# Mutating a minibinder against NADH-quinone oxidoreductase subunit G

The site on bacterial NADH-quinone oxidoreductase subunit G poses a problem of mixed chemistry. Helices bearing leucine, isoleucine and valine lie among loops that carry charged and polar groups, so a binder has to cover nonpolar surface while accommodating neighbors that are costly to pull away from water.

Target sequence: MTQSSNKITIDGRAVCFQPGQTIMEAATEASVYIPHLCHHPDYPPHGSCKVCTVKVDGRYLASCSEKAVDGMEVQNNCKDLKDLRRSITQLLFVDGNHYCPSCERSGNCQLQAIGYALEMQENHYTQLFPTRKVDASHPDIILDPDRCILCGLCVRASEAEGKNLFKIGGRGQNSYLSVCSDSGLLGDSSISVNDKAAQICPVGAILIRGEGFHIPIGERLYDHQQITSVGNCRPRYNHSTSNLTERKKREGPEHSKPINLTTGKHTNGK

Starting binder sequence: PDLIEKLLDEQDFSPEKREEYKPILRRYMSKLFENADEETTREILKIIRNLLKIFKNSEPDELDYWMRILARIF

Predicted structure:
Amino acid sequence: MTQSSNKITIDGRAVCFQPGQTIMEAATEASVYIPHLCHHPDYPPHGSCKVCTVKVDGRYLASCSEKAVDGMEVQNNCKDLKDLRRSITQLLFVDGNHYCPSCERSGNCQLQAIGYALEMQENHYTQLFPTRKVDASHPDIILDPDRCILCGLCVRASEAEGKNLFKIGGRGQNSYLSVCSDSGLLGDSSISVNDKAAQICPVGAILIRGEGFHIPIGERLYDHQQITSVGNCRPRYNHSTSNLTERKKREGPEHSKPINLTTGKHTNGK
Amino acid sequence: PDLIEKLLDEQDFSPEKREEYKPILRRYMSKLFENADEETTREILKIIRNLLKIFKNSEPDELDYWMRILARIF
């Protein structure tokens, strides 16, 4: 006798799913938060970050790519998952220029917010040397490859928009985010601040110039709410883009650079 | 005995997966522990065990990516 109810259990709560949904998709519809960096409900799954790992019947599976199956018992909040997610998150922090006090995305950065939700002290191993040049060629948009976590969100968003502006090149540790223009620079691409690809980065790798410095501390998305309660909502500062093009004309290139006057090199012109 | 075999035994890898993952682990293990004190050794092993849990049924290139990040720390 077979009973088909299209239900899984997440931390003891029954969650319904539609056939073909992943565990992450089912959880999202039930307003159950599973940590993630590379997943977005509007785009196909990618599974690269592994922060979304859950425990299913004793096995560790990426919830963003694993299909929900009737009767799965999913653990999302257990001690060994917290330790596992901390390990991954620590490695993400050290693999690049993730210095939150001076980052324009601070307060709206999903990596930072996940660190807080995992109760991590920001005592990560220091990666002191940015190795890749900041792309400041576009008047309104900056790409800092040293902050990229290779989540592929900008790639998928640009594909869905028909512009195909980004791709992940290379293999393994030699993987990198590439801009699909003749020069490889944003300024020679068709990217616009109104593109989802320009707005979707979960960290400080792709930024619209000046937005981080124009949002007061205390009004940023994660200043008063943990990511566990915000879920998949878009950052508050990014909910209306109709006025961004008007503001961009006021923000000339280069003179809007981040305020870090103590380095011997320009942070975005290495 | 081989630390790599012990780590794989703890995670109950199939013989096929063991052979896929051994070269990846072998590539980094001696370098990671070459100058590690006791506390650093415990932290490295904790991270490796967690990576093996995550990537048990994944492609070796995925584990290789994360092991290289770990090796850059040490």

The binder has 74 residues and meets the target mainly through its third and fourth helices. Each trial makes one mutation in the best design so far. All structures and effects described here come from computation, not experiment.

## Trial 1: isoleucine 54 to leucine

Binder Ile54, in helix 3, rests against the target's Lys50, Leu84 and Ile88. For the leucine variant, predicted affinity relative to the starting design stays level.

Leucine keeps these partners and also reaches target Thr53. Elsewhere, binder Tyr28 and Ser58 gain hydrogen bonds and Phe55 meets target Ile88, while binder Ile47 loses target Ser87. The two isomers probably fill this space about equally well. Ile54 stays.

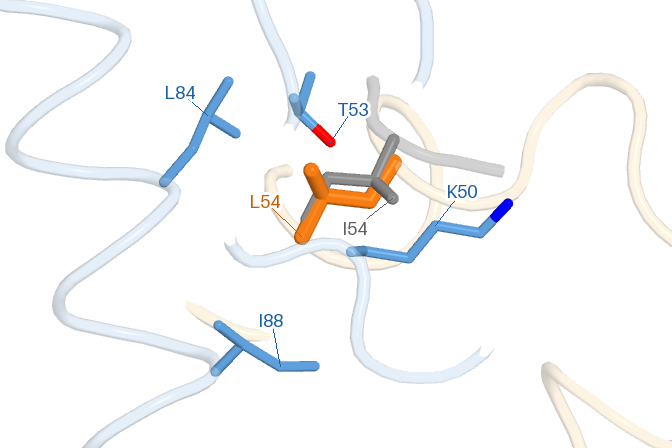
Isoleucine 54 to leucine beside target Lys50, Thr53, Leu84 and Ile88, with the old side chain gray, the new one orange and target residues blue. Only one of the repeated predictions is pictured each time, with dashes for its possible hydrogen bonds; only those that persist from model to model count as bonds in the text.

## Trial 2: aspartate 61 to glycine

Binder Asp61, in helix 4, forms a salt bridge with target Arg171. Introduced into the binder, glycine leaves the computed affinity conserved.

The bridge disappears, and Gly61 only grazes target Gly172. Binder Tyr65 gains a hydrogen bond to target Asp95, and binder Lys46 meets target Asp83. Either the bridge is worth little or these contacts compensate. Asp61 is retained.

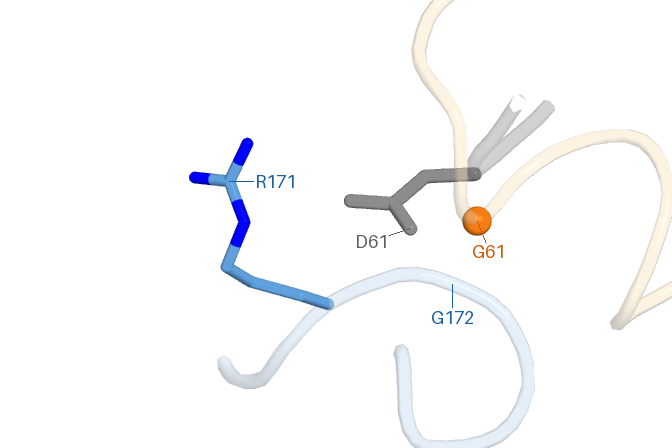
Aspartate 61 to glycine, with target Arg171 and Gly172.

## Trial 3: isoleucine 73 to methionine

Binder Ile73, at the end of helix 4, lies against target Val94 and Tyr125. The methionine variant's predicted affinity increases.

Met73 keeps both contacts and extends to target Gln90. Binder Tyr28 also gains a hydrogen bond to target Gln173, and binder Arg68 gains one to that residue's backbone. A longer, unbranched side chain plausibly follows this surface better, though the new hydrogen bonds may contribute. Met73 is carried forward.

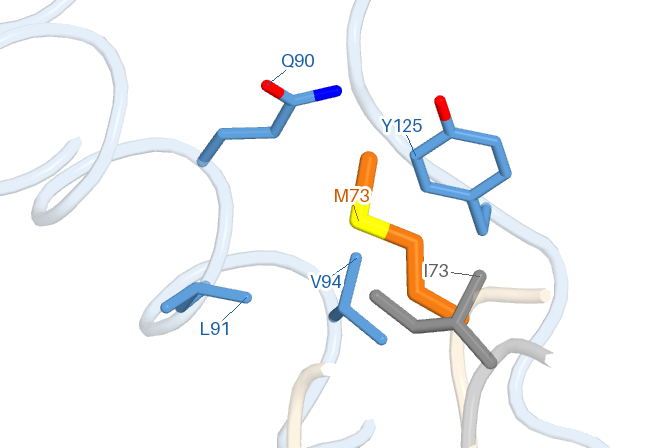
Isoleucine 73 to methionine, with target Gln90, Leu91, Val94 and Tyr125.

## Trial 4: arginine 68 to phenylalanine

Binder Arg68, in helix 4, leans on target Gln173 and hydrogen-bonds to its backbone. For the phenylalanine variant, modelled affinity relative to the best design so far holds level.

The ring still touches Gln173 but cannot form the hydrogen bond, which suggests that covering this loop residue is enough. Arg68 stays.

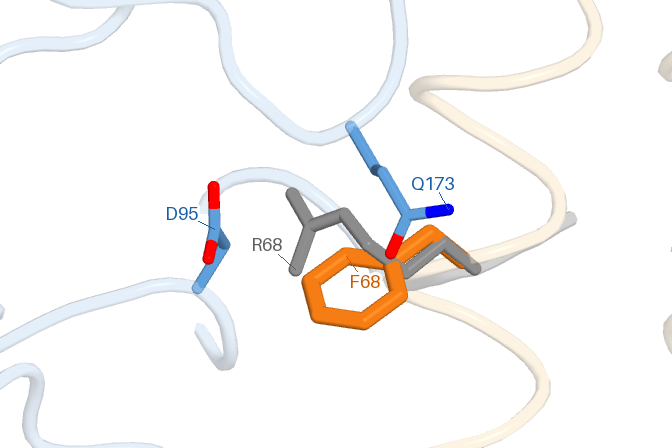
Arginine 68 to phenylalanine, with target Asp95 and Gln173.

## Trial 5: tryptophan 66 to tyrosine

Binder Trp66, in helix 4, covers the target's nonpolar cluster of Ile88, Leu91 and Leu92. Tyrosine here gives an expected affinity that is conserved.

Tyr66 touches the same cluster, so a smaller aromatic ring seems sufficient. Binder Phe55, Ser58 and Asp61 gain contacts, while Met73 loses target Tyr125, with no apparent net benefit. Trp66 is kept.

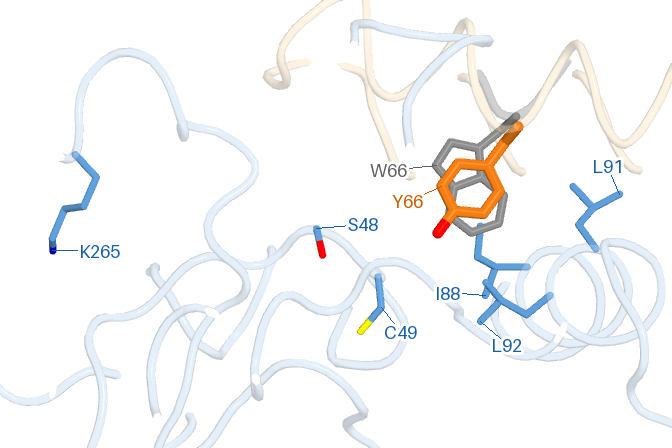
Tryptophan 66 to tyrosine, with target residues including Ile88, Leu91 and Leu92.

## Trial 6: arginine 68 to tyrosine

Binder Arg68 again starts in contact with target Gln173, hydrogen-bonded to its backbone. The tyrosine variant's predicted affinity is maintained.

Tyr68 lies against Gln173, and its hydroxyl does not replace the lost hydrogen bond. As with phenylalanine, neither that bond nor the positive charge appears necessary. Arg68 remains.

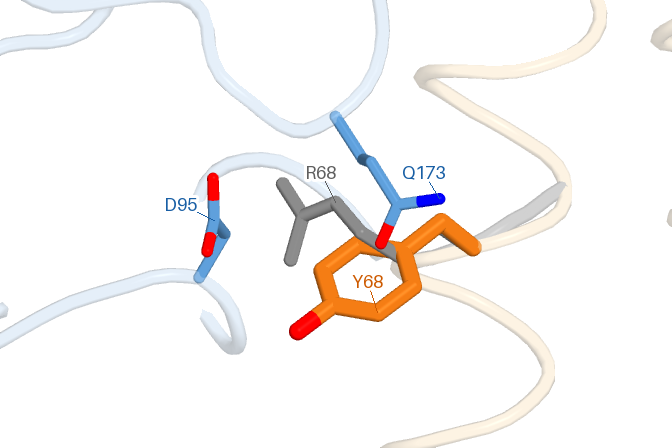
Arginine 68 to tyrosine, with target Asp95 and Gln173.

## Trial 7: isoleucine 54 to tyrosine

Binder Ile54 sits among target Lys50, Leu84 and Ile88. For the tyrosine variant, predicted affinity relative to the best design so far falls sharply.

Tyr54 keeps those neighbors, adds target Thr53 and hydrogen-bonds to the backbone of target Arg85. Binder Met73 gains target Leu91, but binder Trp66 loses target Ile88 and binder Ile47 loses target Ser87. Since leucine is tolerated, the likely problem is a ring too bulky for the space, which disturbs the surrounding fit despite its extra contacts. Ile54 stays.

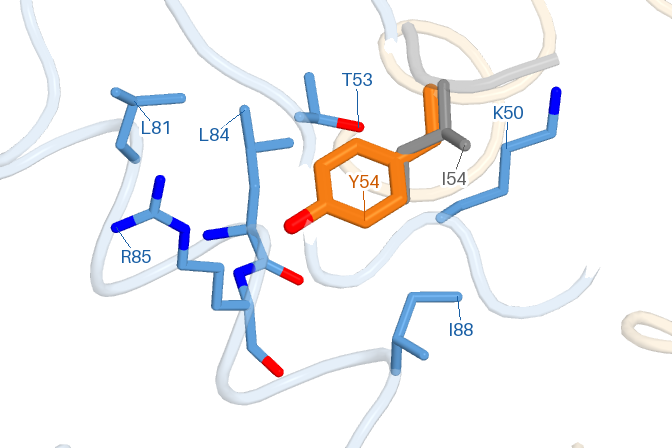
Isoleucine 54 to tyrosine, with target residues including Lys50, Thr53, Leu84, Arg85 and Ile88.

## Trial 8: arginine 72 to lysine

Binder Arg72, in helix 4, forms a salt bridge with target Asp95. Introduced into the binder, lysine gives a computed affinity that is conserved.

Lys72 keeps the charge but drops the bridge, lying against target Leu128 instead. Binder Asn50 and Arg68 also lose their hydrogen bonds to the target backbone. The bridge seems dispensable, perhaps because nonpolar contact with Leu128 can stand in for it. Arg72 is retained.

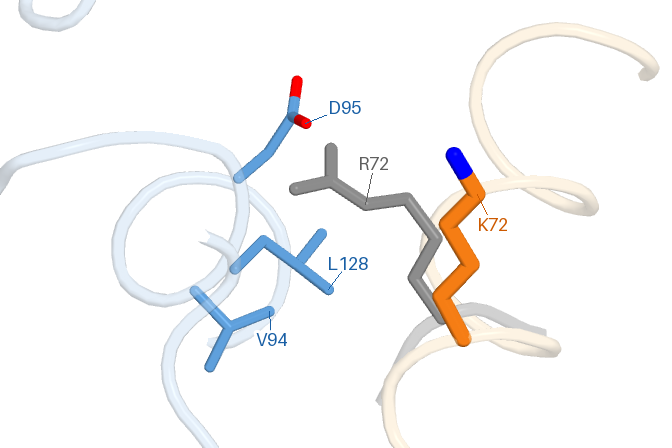
Arginine 72 to lysine, with target Val94, Asp95 and Leu128.

## Trial 9: isoleucine 47 to tyrosine

Binder Ile47, in helix 3, touches only target Ser87. The tyrosine variant's modelled affinity increases.

Tyr47 spreads across Ser87, Gln90 and Leu91 of the target helix. Binder Met73 trades Gln90 for Leu91, and binder Arg72 loses its salt bridge. There appears to be room here for a ring to cover surface that isoleucine cannot reach, and tyrosine suits this mix of polar and nonpolar neighbors. Tyr47 joins Met73 in the best design so far.

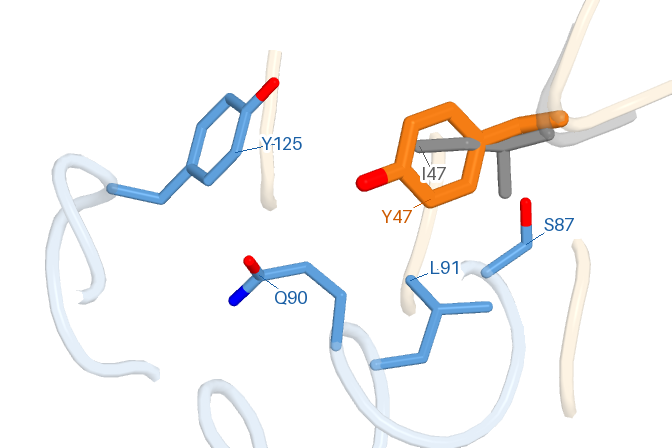
Isoleucine 47 to tyrosine, with target Ser87, Gln90, Leu91 and Tyr125.

## Trial 10: arginine 72 to methionine

Binder Arg72 now rests on target Leu128, with no bridge to Asp95. For the methionine variant, predicted affinity relative to the best design so far rises.

Met72 keeps the Leu128 contact, binder Tyr65 settles against target Asp95, and binder Met73 regains target Gln90. Methionine probably offers leucine a nonpolar partner without bringing along an unpaired charge. This fits the lack of gain from lysine, which stays charged, although that trial preceded Tyr47. Met72 is carried forward.

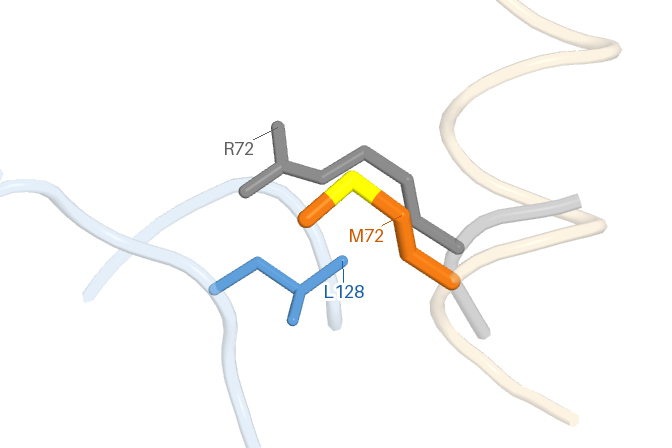
Arginine 72 to methionine, with target Leu128.

## Trial 11: methionine 73 to tyrosine

Binder Met73 now touches target Gln90, Leu91, Val94 and Tyr125. Tyrosine in its place gives an expected affinity that is compromised.

Tyr73 holds Gln90 and Val94 but loses Leu91 and Tyr125. Binder Phe74 also leaves Tyr125, and binder Tyr65 no longer lies against target Asp95. Like branched isoleucine, a rigid ring seems less able than flexible methionine to follow this surface. Met73 stays.

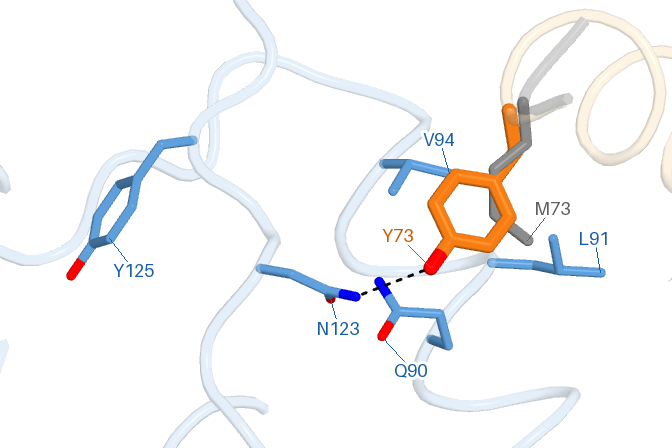
Methionine 73 to tyrosine, with target Gln90, Leu91, Val94, Asn123 and Tyr125.

## Trial 12: leucine 70 to arginine

Binder Leu70, in helix 4, sits against target Leu91. The arginine variant's predicted affinity decreases steeply.

The modelled complex has no reliable arrangement, so new contacts cannot be assigned. A plausible cause is that arginine forces a long, charged side chain into the nonpolar region around Leu91. Leu70 is kept.

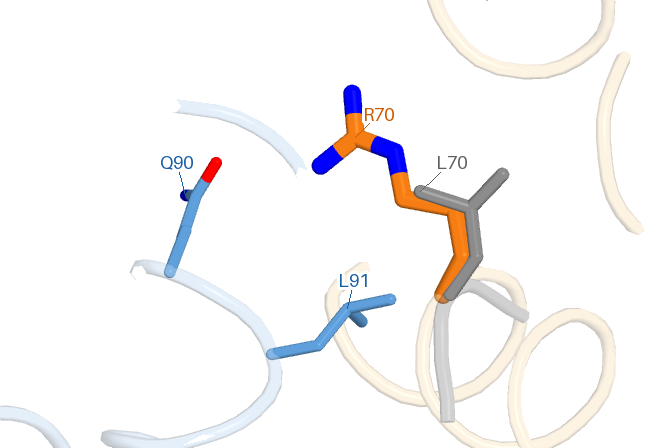
Leucine 70 to arginine, with target Gln90 and Leu91.

## Trial 13: phenylalanine 74 to leucine

Binder Phe74, the last residue of the chain, lies against target Tyr125. For the leucine variant, computed affinity relative to the best design so far stays level.

Leu74 makes the same contact, suggesting that nonpolar bulk is enough and an aromatic ring is optional. Phe74 remains.

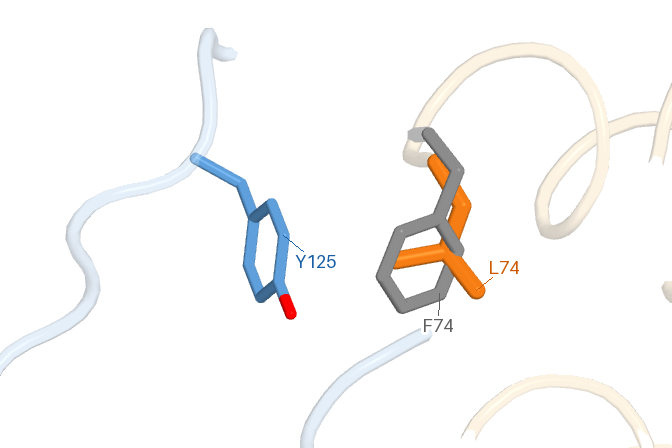
Phenylalanine 74 to leucine, with target Tyr125.

## Trial 14: tyrosine 28 to glycine

Binder Tyr28, in helix 2, now only brushes target Gln173. Introduced into the binder, glycine gives a predicted affinity that is compromised.

Gly28 has no lasting contact with the target, but so small a loss does not readily explain the result. Glycine favors helices poorly, and removing the ring may loosen the binder's own fold. Tyr28 stays.

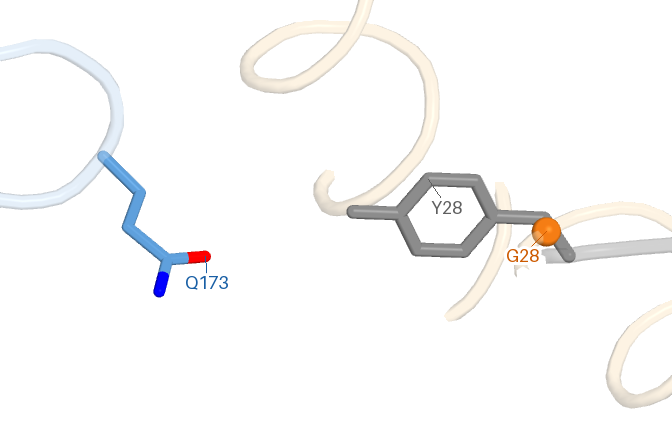
Tyrosine 28 to glycine, with target Gln173.

## Trial 15: isoleucine 54 to tyrosine

With Tyr47 and Met72 now present, binder Ile54 still touches target Lys50, Leu84 and Ile88. The tyrosine variant's modelled affinity decreases sharply.

This time Tyr54 touches only target Lys50 and Thr53, giving up Leu84 and Ile88. The contacts differ from trial 7, but both results are consistent with a space too tight for the ring. Ile54 is retained.

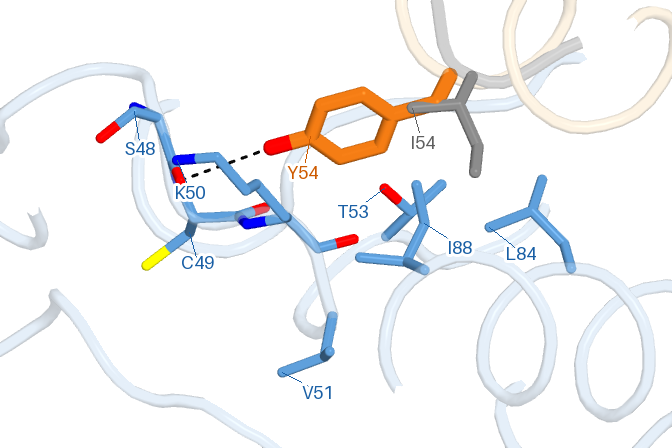
Isoleucine 54 to tyrosine, with target residues including Lys50, Thr53, Leu84 and Ile88.

## The final design

The best design overall comes from trial 10 and carries isoleucine 47 to tyrosine, arginine 72 to methionine and isoleucine 73 to methionine. Its predicted affinity is far above that of the start, and its interface is modelled with confidence.

Final binder sequence: PDLIEKLLDEQDFSPEKREEYKPILRRYMSKLFENADEETTREILKYIRNLLKIFKNSEPDELDYWMRILAMMF

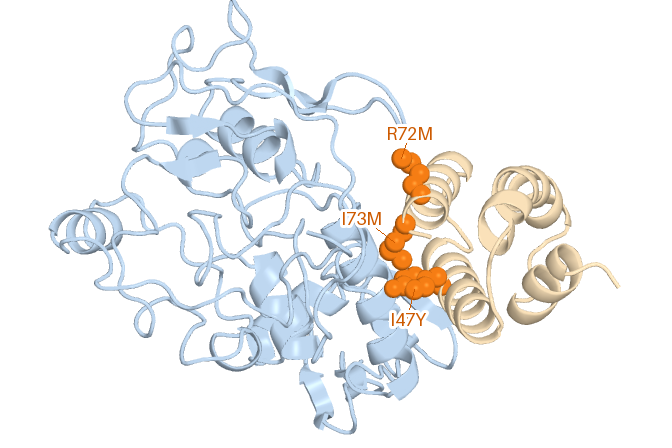
The final complex, with the target pale blue, the binder pale orange and the side chains that differ from the start as orange spheres.

## What this target wants from a binder

The predictions favor close nonpolar coverage of the target's helical surface from Leu84 to Val94. Binder Leu51, Trp66, Ile69 and Leu70 gather around target Leu91, with tyrosine an acceptable substitute at 66. Position 54 favors a compact aliphatic side chain, isoleucine or leucine, against target Leu84 and Ile88, whereas position 47 benefits from a tyrosine spanning Ser87, Gln90 and Leu91.

At the binder's C-terminal end, the predictions favor flexible, uncharged methionine at 72, against target Leu128, and at 73, between target Gln90, Leu91, Val94 and Tyr125. Phenylalanine or leucine serves at 74.

The polar contacts tested look more negotiable: the salt bridges from binder positions 61 and 72 and the backbone hydrogen bond from 68 can each be lost without a predicted penalty. The final model also has hydrogen bonds from binder Glu43, Asn50 and Tyr65 to target Tyr125, Ser87 and Asp95, respectively, but these positions are untested.

The predictions weigh most heavily against tyrosine at 54 and arginine at 70, and also disfavor tyrosine at 73 and glycine at 28.